The target is a DUF3558 domain-containing protein from Actinomycetes, or possibly one domain of it.

Target sequence: MKRTTLLATLFAATALAGCTSINGGNPTTGATQPPATQTSDTGSTGSPAARLNLDKVKGNPCDLLTAAQVSALGNVDVKTKTSSTGPVCTWEGKSLLDDSTYEVRIAADQTFENQLANSRSAAVFSEKTIDGVRTFSRDSTDASRSCLTIIEAGDKGTVGAAVDVAKNKLSTQKPCTESEKLAATVIGNLRG

Starting minibinder sequence: MTEEEKELFIIELYDALKLKRIRLLRDAEENGDHSYMGEYEELNRLMKYIRKNYGHVFRKSEER

Computed backbone of the complex, before any changes:
């Protein structure tokens, strides 16, 4: 009689400390990062590259891309929805293996600063200026599959540009690079 | 259906579920809207079931 007992030997984690000494005494504020010396230009006026015209699309997020730009996305189907912060347009790839999905969203009443503050703790987070416009990119999971880039679009509004990169394109395309390219396209369309 | 075809189907199914979960989190975090919690928990349970029963398929896939 053979009993094949697969003993999954669970080794108790014996590592006491990955870090040699986390200063674990006082619950300091979560903001232990040094205050950056900010030459902040908050409230600066006369930055024409930072003025985006959301009124051009009249709340229709599918108009954030031109027809030619949509055609260049590849093999996609358009879908729309309304999230709790505003309308969303998704160009969904027909094959998850070969066709990326592109999404834009309008949050006319969500400030860039509020979204920035809520996103700093994301697993992937990076700020940058694209064509003179403030943006940040984020991903809240461990997936190197998807990224969302938030665009400052005036005093109270933001636009989101997300890309879910097709599985077979991940060896050559980084999700946050792709979402930033989409954001740059949207920025260009909203100027003037 | 060959074993390779079954493995590919499982990989594609799991990937679709992962993307759906990512999109739910994106909506929730951007909006502060927790109405997604029921669907998120269902996705987590299904994804856990797949990992438990077909985990070796994903280890092969992740090596690429």

All structures and binding changes described here are computational predictions, not experimental observations.

Round 1 introduces E30M/S61D, with which recognition of the target is predicted to improve. The starting design has no reliable bound pose, so there are no earlier contacts to compare. M30, in binder helix 1, rests against target L148, while D61, in helix 2, makes no lasting contact. Methionine plausibly suits a leucine neighbor better than glutamate does, although neither substitution is tested alone. The variant becomes the parent sequence.

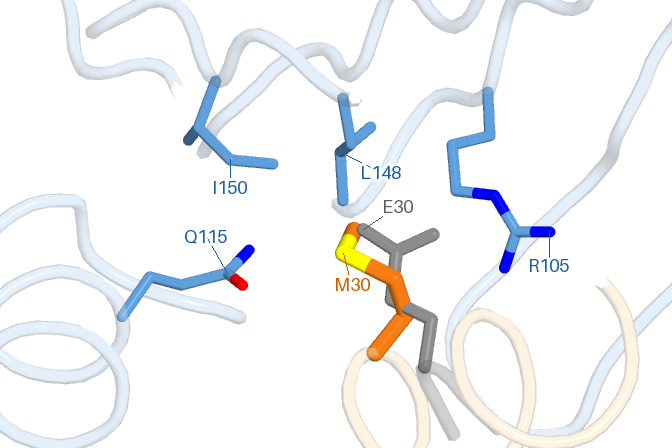
E30M near target R105, Q115, L148 and I150, with the old side chain gray, the new one orange and target residues blue. These views use one predicted model apiece and draw its polar contacts as dashes; only those that persist from model to model count as bonds in the text.

With N31D in place in round 2, the binder is predicted to outperform the parent sequence. Like asparagine, the aspartate in helix 1 hydrogen-bonds to target S83 and T85. It gives up packing against T85 but forms a salt bridge with target R105, suggesting that negative charge suits this site. The pose shifts, and binder R26 loses its packing against target A162. N31D is carried forward.

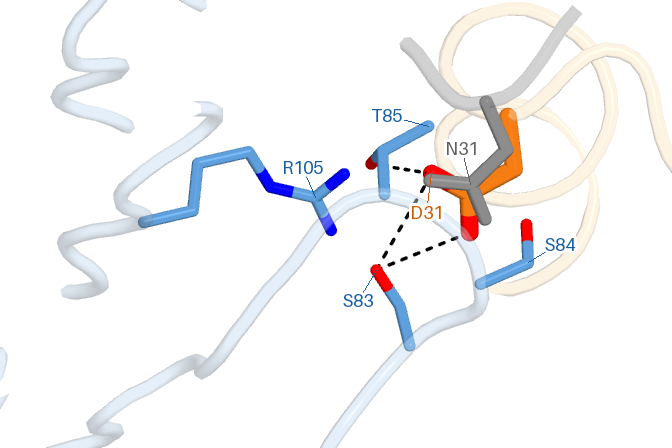
N31D with target S83, S84, T85 and R105.

In round 3, M30D/D31L seems to hurt predicted binding. D30 gains a salt bridge with target R138 and a hydrogen bond to S140, but leaves L148 and sits near the like charge of D139. L31 lies against target R105 and L148, forfeiting the aspartate's hydrogen bonds and salt bridge as the pose shifts. The site appears to prefer the hydrophobic residue at 30 and the acid at 31. The parent sequence stands.

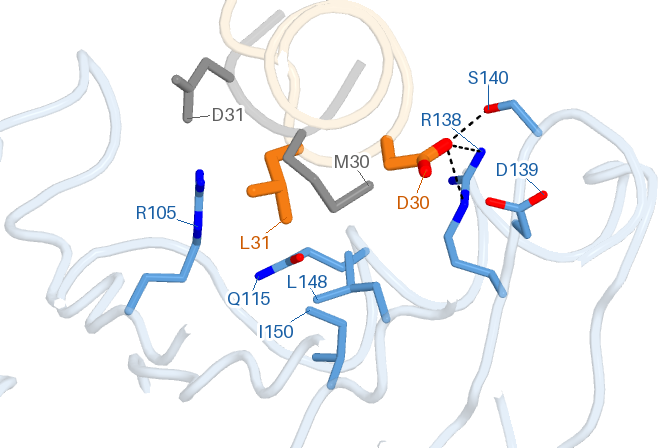
M30D/D31L with target R105, R138, D139, S140 and L148.

Round 4 tests E12V/D27Y, both in helix 1, and the predicted effect on binding is destabilizing. V12 loses the glutamate's packing against target L97. D27 bridges target K81 and R105 despite the nearby negative charge of E103, whereas Y27, in a shifted pose, lies against K81 and E103 and hydrogen-bonds to the latter. The lost salt bridges are a likely cost, though V12 may contribute. Neither substitution is kept.

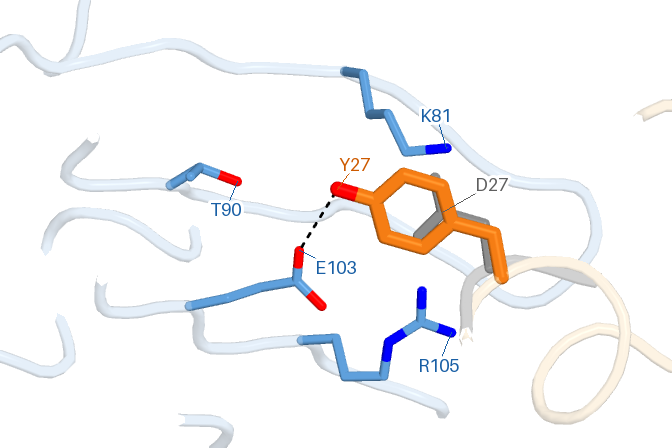
D27Y with target K81, E103 and R105, the old binder laid onto the new pose.

Judged against the parent sequence, M37K in round 5 confers essentially no change in predicted binding. Neither side chain at this helix 2 position holds a contact with the target, which probably explains the tolerance. The pose shifts and binder R26 regains target A162, to no evident benefit. M37 is retained.

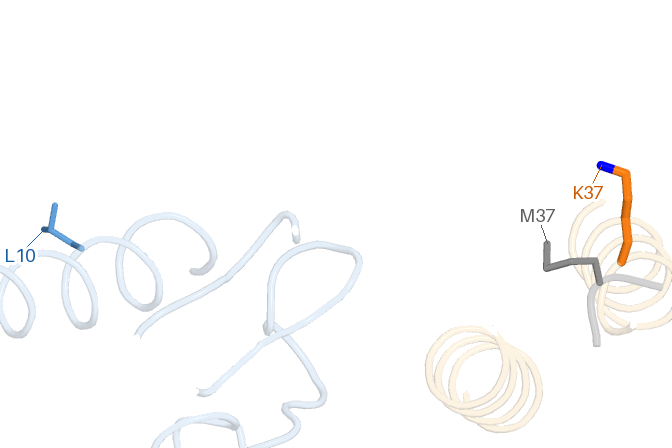
M37K with target L10.

Round 6 makes K18I/L19I in helix 1, and the model rates the result as probably a better binder. I18 grazes target R145, where lysine had no stable contact. I19 keeps the leucine's packing against target L96 and R145 but loses D164. In the shifted pose, binder D15 settles against target L97 and K167, and binder I22 against S146. The gain may therefore come from how the whole helix is seated. Both substitutions join the parent sequence.

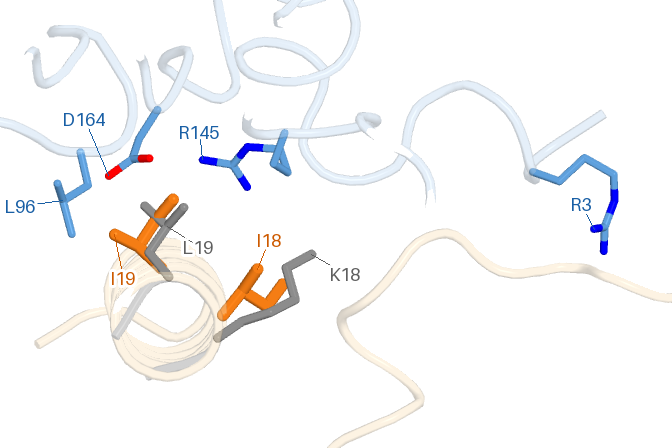
K18I/L19I with target L96, R145 and D164.

Should R23K be made, as in round 7, recognition of the target is expected to remain about the same. From helix 1, arginine forms salt bridges with target E92 and D164, hydrogen-bonds to T101 and packs against E92 and T101. Lysine keeps only the E92 salt bridge. Binder R26 gains packing against target E103, while binder I19 loses R145. The arginine's full network appears dispensable, but the parent sequence is unchanged.

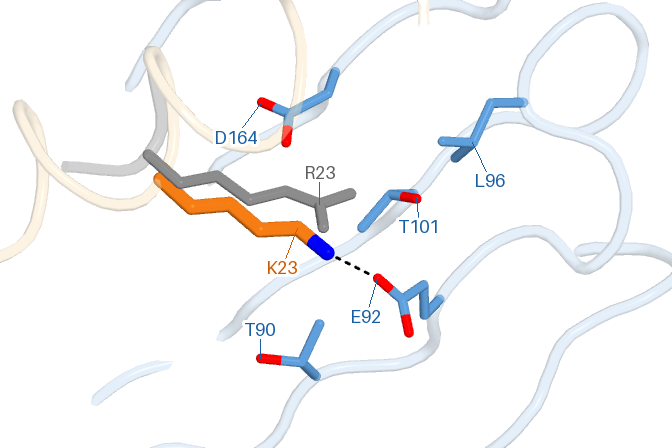
R23K with target E92, T101 and D164.

With L13I/E29A in helix 1, the round 8 binder is predicted to surpass the parent sequence. Position 13 has no persistent target contact before or after. A29 only brushes target R138 and S140, surrendering the glutamate's salt bridge and hydrogen bond, and binder R23 stops packing against target T101. These contacts do not explain the gain, although alanine's high helix propensity could contribute. Both substitutions are adopted.

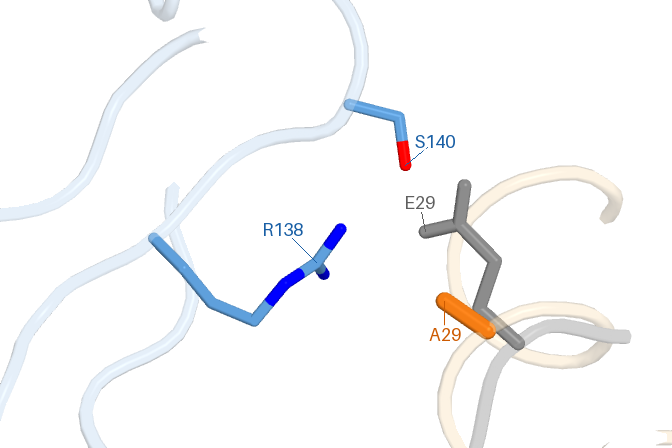
E29A with target R138 and S140.

In round 9, R23L/R26F seems to do little to predicted binding. L23 loses the arginine's polar contacts and scarcely reaches target R105. R26, also in helix 1, forms salt bridges with target E103 and D164, hydrogen-bonds to S146 and lies against L148 and A162. F26 instead covers target E103, R105, L148, G160 and A162. Aromatic packing may offset the lost polar contacts, but the binder adopts a different pose, which complicates the comparison. Both arginines stay.

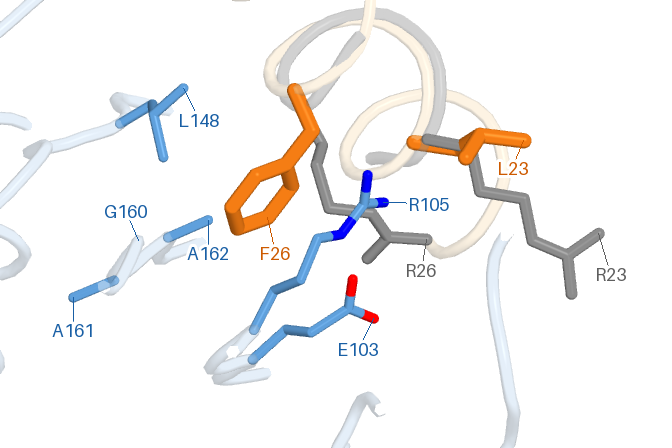
R23L/R26F with target E103, R105, L148, G160 and A162, the old binder laid onto the new pose.

Round 10 tests L8H, and the predicted effect on binding is neutral. Leucine, early in helix 1, has no consistent target contact, and histidine only skims target L97. The position seems too peripheral to matter much, and L8 is retained.

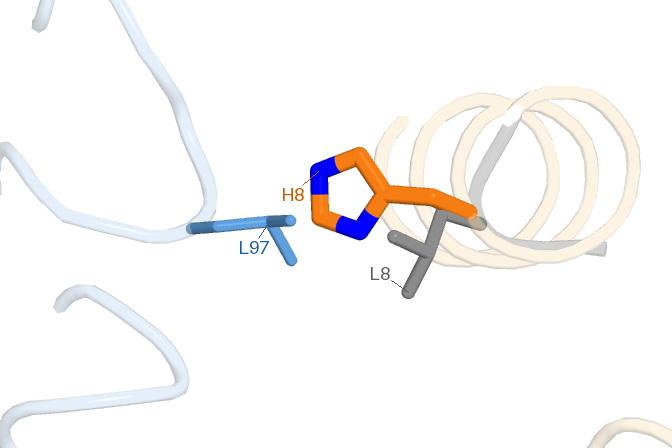
L8H with target L97.

Relative to the parent sequence, R23T/L25I in round 11 confers diminished predicted binding. T23 loses the bonds to target E92, T101 and D164, remaining only marginally in reach of D164. I25 has a fainter contact with target S140 than leucine does, and binder I19 loses target R145. Since R23K and R23L/R26F are tolerated, losing arginine is an incomplete explanation. Poorer packing at 25, or two additional β-branched residues in helix 1, may be responsible. The pair is discarded.

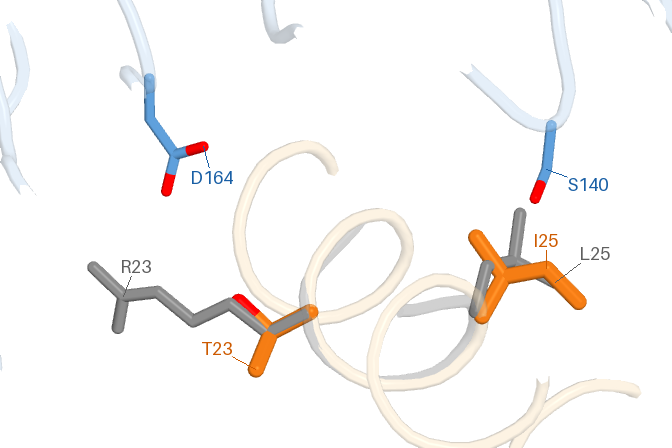
R23T/L25I with target S140 and D164, the old binder laid onto the new pose.

Round 12 makes I11F/D31S, which the model marks as probably a worse binder. F11, in helix 1, packs against target L97 and K167, where isoleucine only grazes K167. D31 by now lacks its R105 salt bridge but still hydrogen-bonds to target S83 and T85, while S31 merely brushes S84 and T85. Binder D15 also loses packing against target K167, and binder M30 against R138. These losses plausibly outweigh the added aromatic contact, and the parent sequence stands.

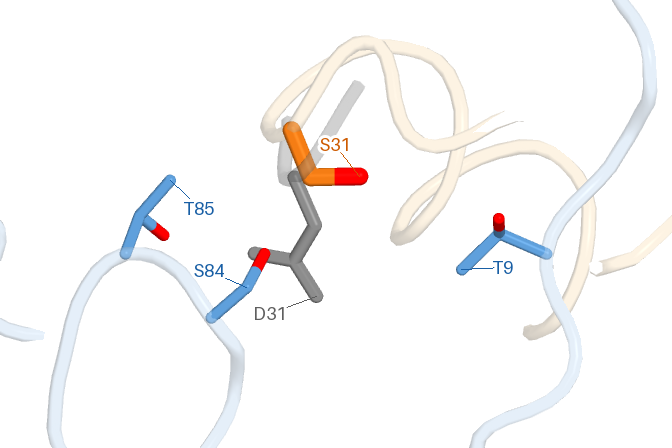
D31S with target S84 and T85, the old binder laid onto the new pose.

Should K20A/I22V be made in helix 1, as in round 13, predicted recognition of the target is largely unaltered. Neither residue at 20 engages the target steadily. V22 keeps the isoleucine's packing against target S146 but loses R145, suggesting that a slightly smaller hydrophobic side chain suffices. Neither substitution is carried forward.

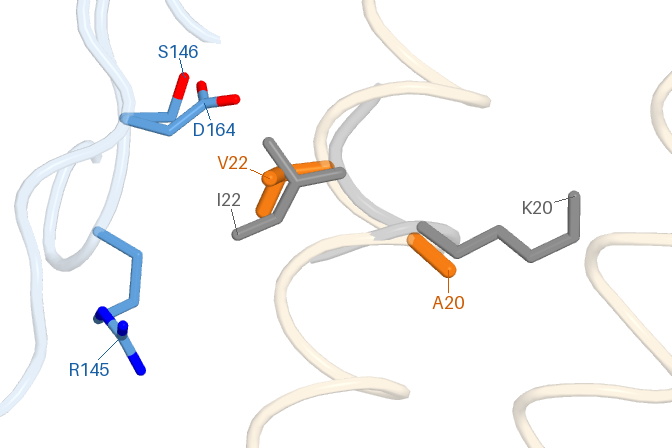
K20A/I22V with target R145, S146 and D164.

With L46Q/F58L in place in round 14, the binder is predicted to outperform the parent sequence. Both positions lie in helix 2, and neither holds a target contact before or after. The pose shifts, so an indirect effect through the binder's fold is possible, but the contacts offer no explanation. The variant becomes the parent sequence.

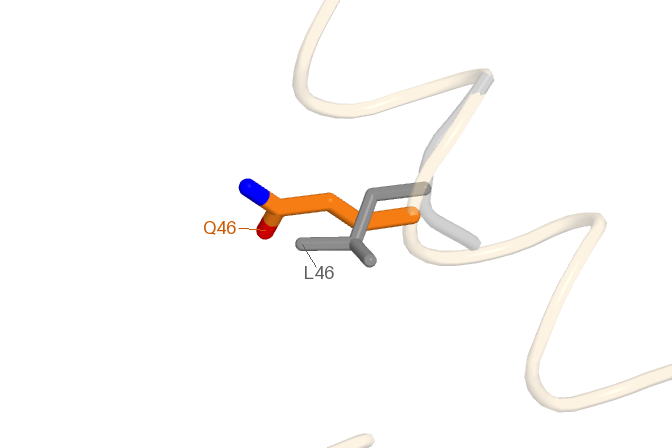
L46Q, with no target residue close enough to be drawn.

In round 15, L8N/D31R seems to weaken predicted binding. N8 loses the faint contact that leucine now makes with target L97. R31 gives up the hydrogen bonds to target S83 and T85 and only skims S84 and T85. As the pose shifts, binder M30 trades target R138 for Q115 and I150. Given the tolerance of L8H, the likelier cause is the loss of aspartate, with a positive charge introduced near target R105. The pair is not kept.

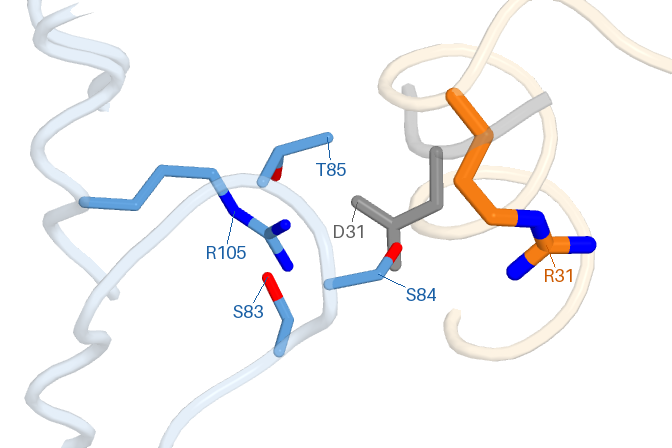
D31R with target S83, S84, T85 and R105.

Round 16 tests L25N/D27G, and the predicted effect on binding is destabilizing. N25 retains little of the leucine's packing against target S140, and G27 loses the salt bridges to target K81 and R105. In the shifted pose, binder D31 picks up R105 while binder M30 loses target R138. The new salt bridge apparently does not compensate, and both replacements may also weaken helix 1. The parent sequence is retained.

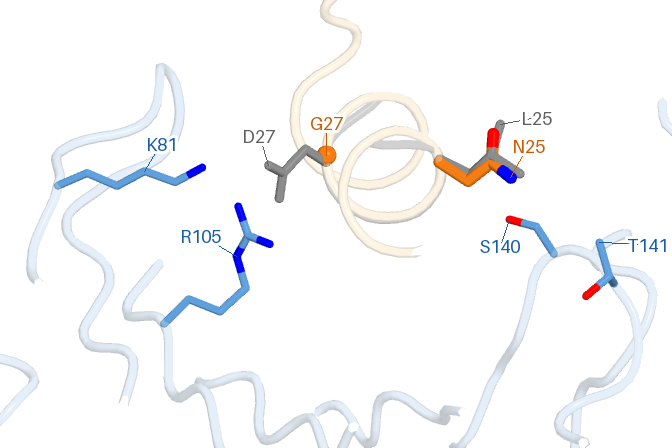
L25N/D27G with target K81, R105, S140 and T141.

The best design overall is that of round 14, carrying L13I/K18I/L19I/E29A/E30M/N31D/L46Q/F58L/S61D. It is predicted to bind far better than the starting design, and its interface is modelled with confidence.

Final sequence: MTEEEKELFIIEIYDALIIKRIRLLRDAAMDGDHSYMGEYEELNRQMKYIRKNYGHVLRKDEER

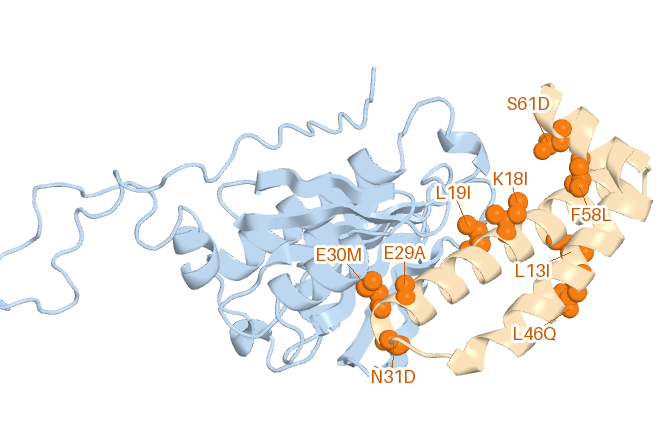
The final complex, with the target pale blue, the binder pale orange and side chains that differ from the start as orange spheres.

The predictions favor a binder that presents helix 1 to the target's strands and adjoining loops, with hydrophobic M30 against target L148, R105 and R138, flanked by two aspartates. Binder D27 pairs with target K81 and R105, and D31 hydrogen-bonds to target S83 and T85. Aspartate at 31 is the only gain traced to a single substitution. Binder R23 and R26 complement the acidic target residues E92, E103 and D164, although lysine at 23, or the leucine and phenylalanine pair in another pose, fares about equally.

Aliphatic side chains suit binder positions 19, 22 and 25, which meet target L96, R145, S146 and S140. Binder I11, E12 and D15 lie against target L97, with D15 also forming a salt bridge to target R145, and D61 reaches from helix 2 to pair with target K167. Binder positions 8, 20 and 37 appear permissive, and 29 does well as alanine. The changes to avoid are replacing D27, D31 or L25 and placing an acid at 30, with the caveat that each is tested only alongside another substitution.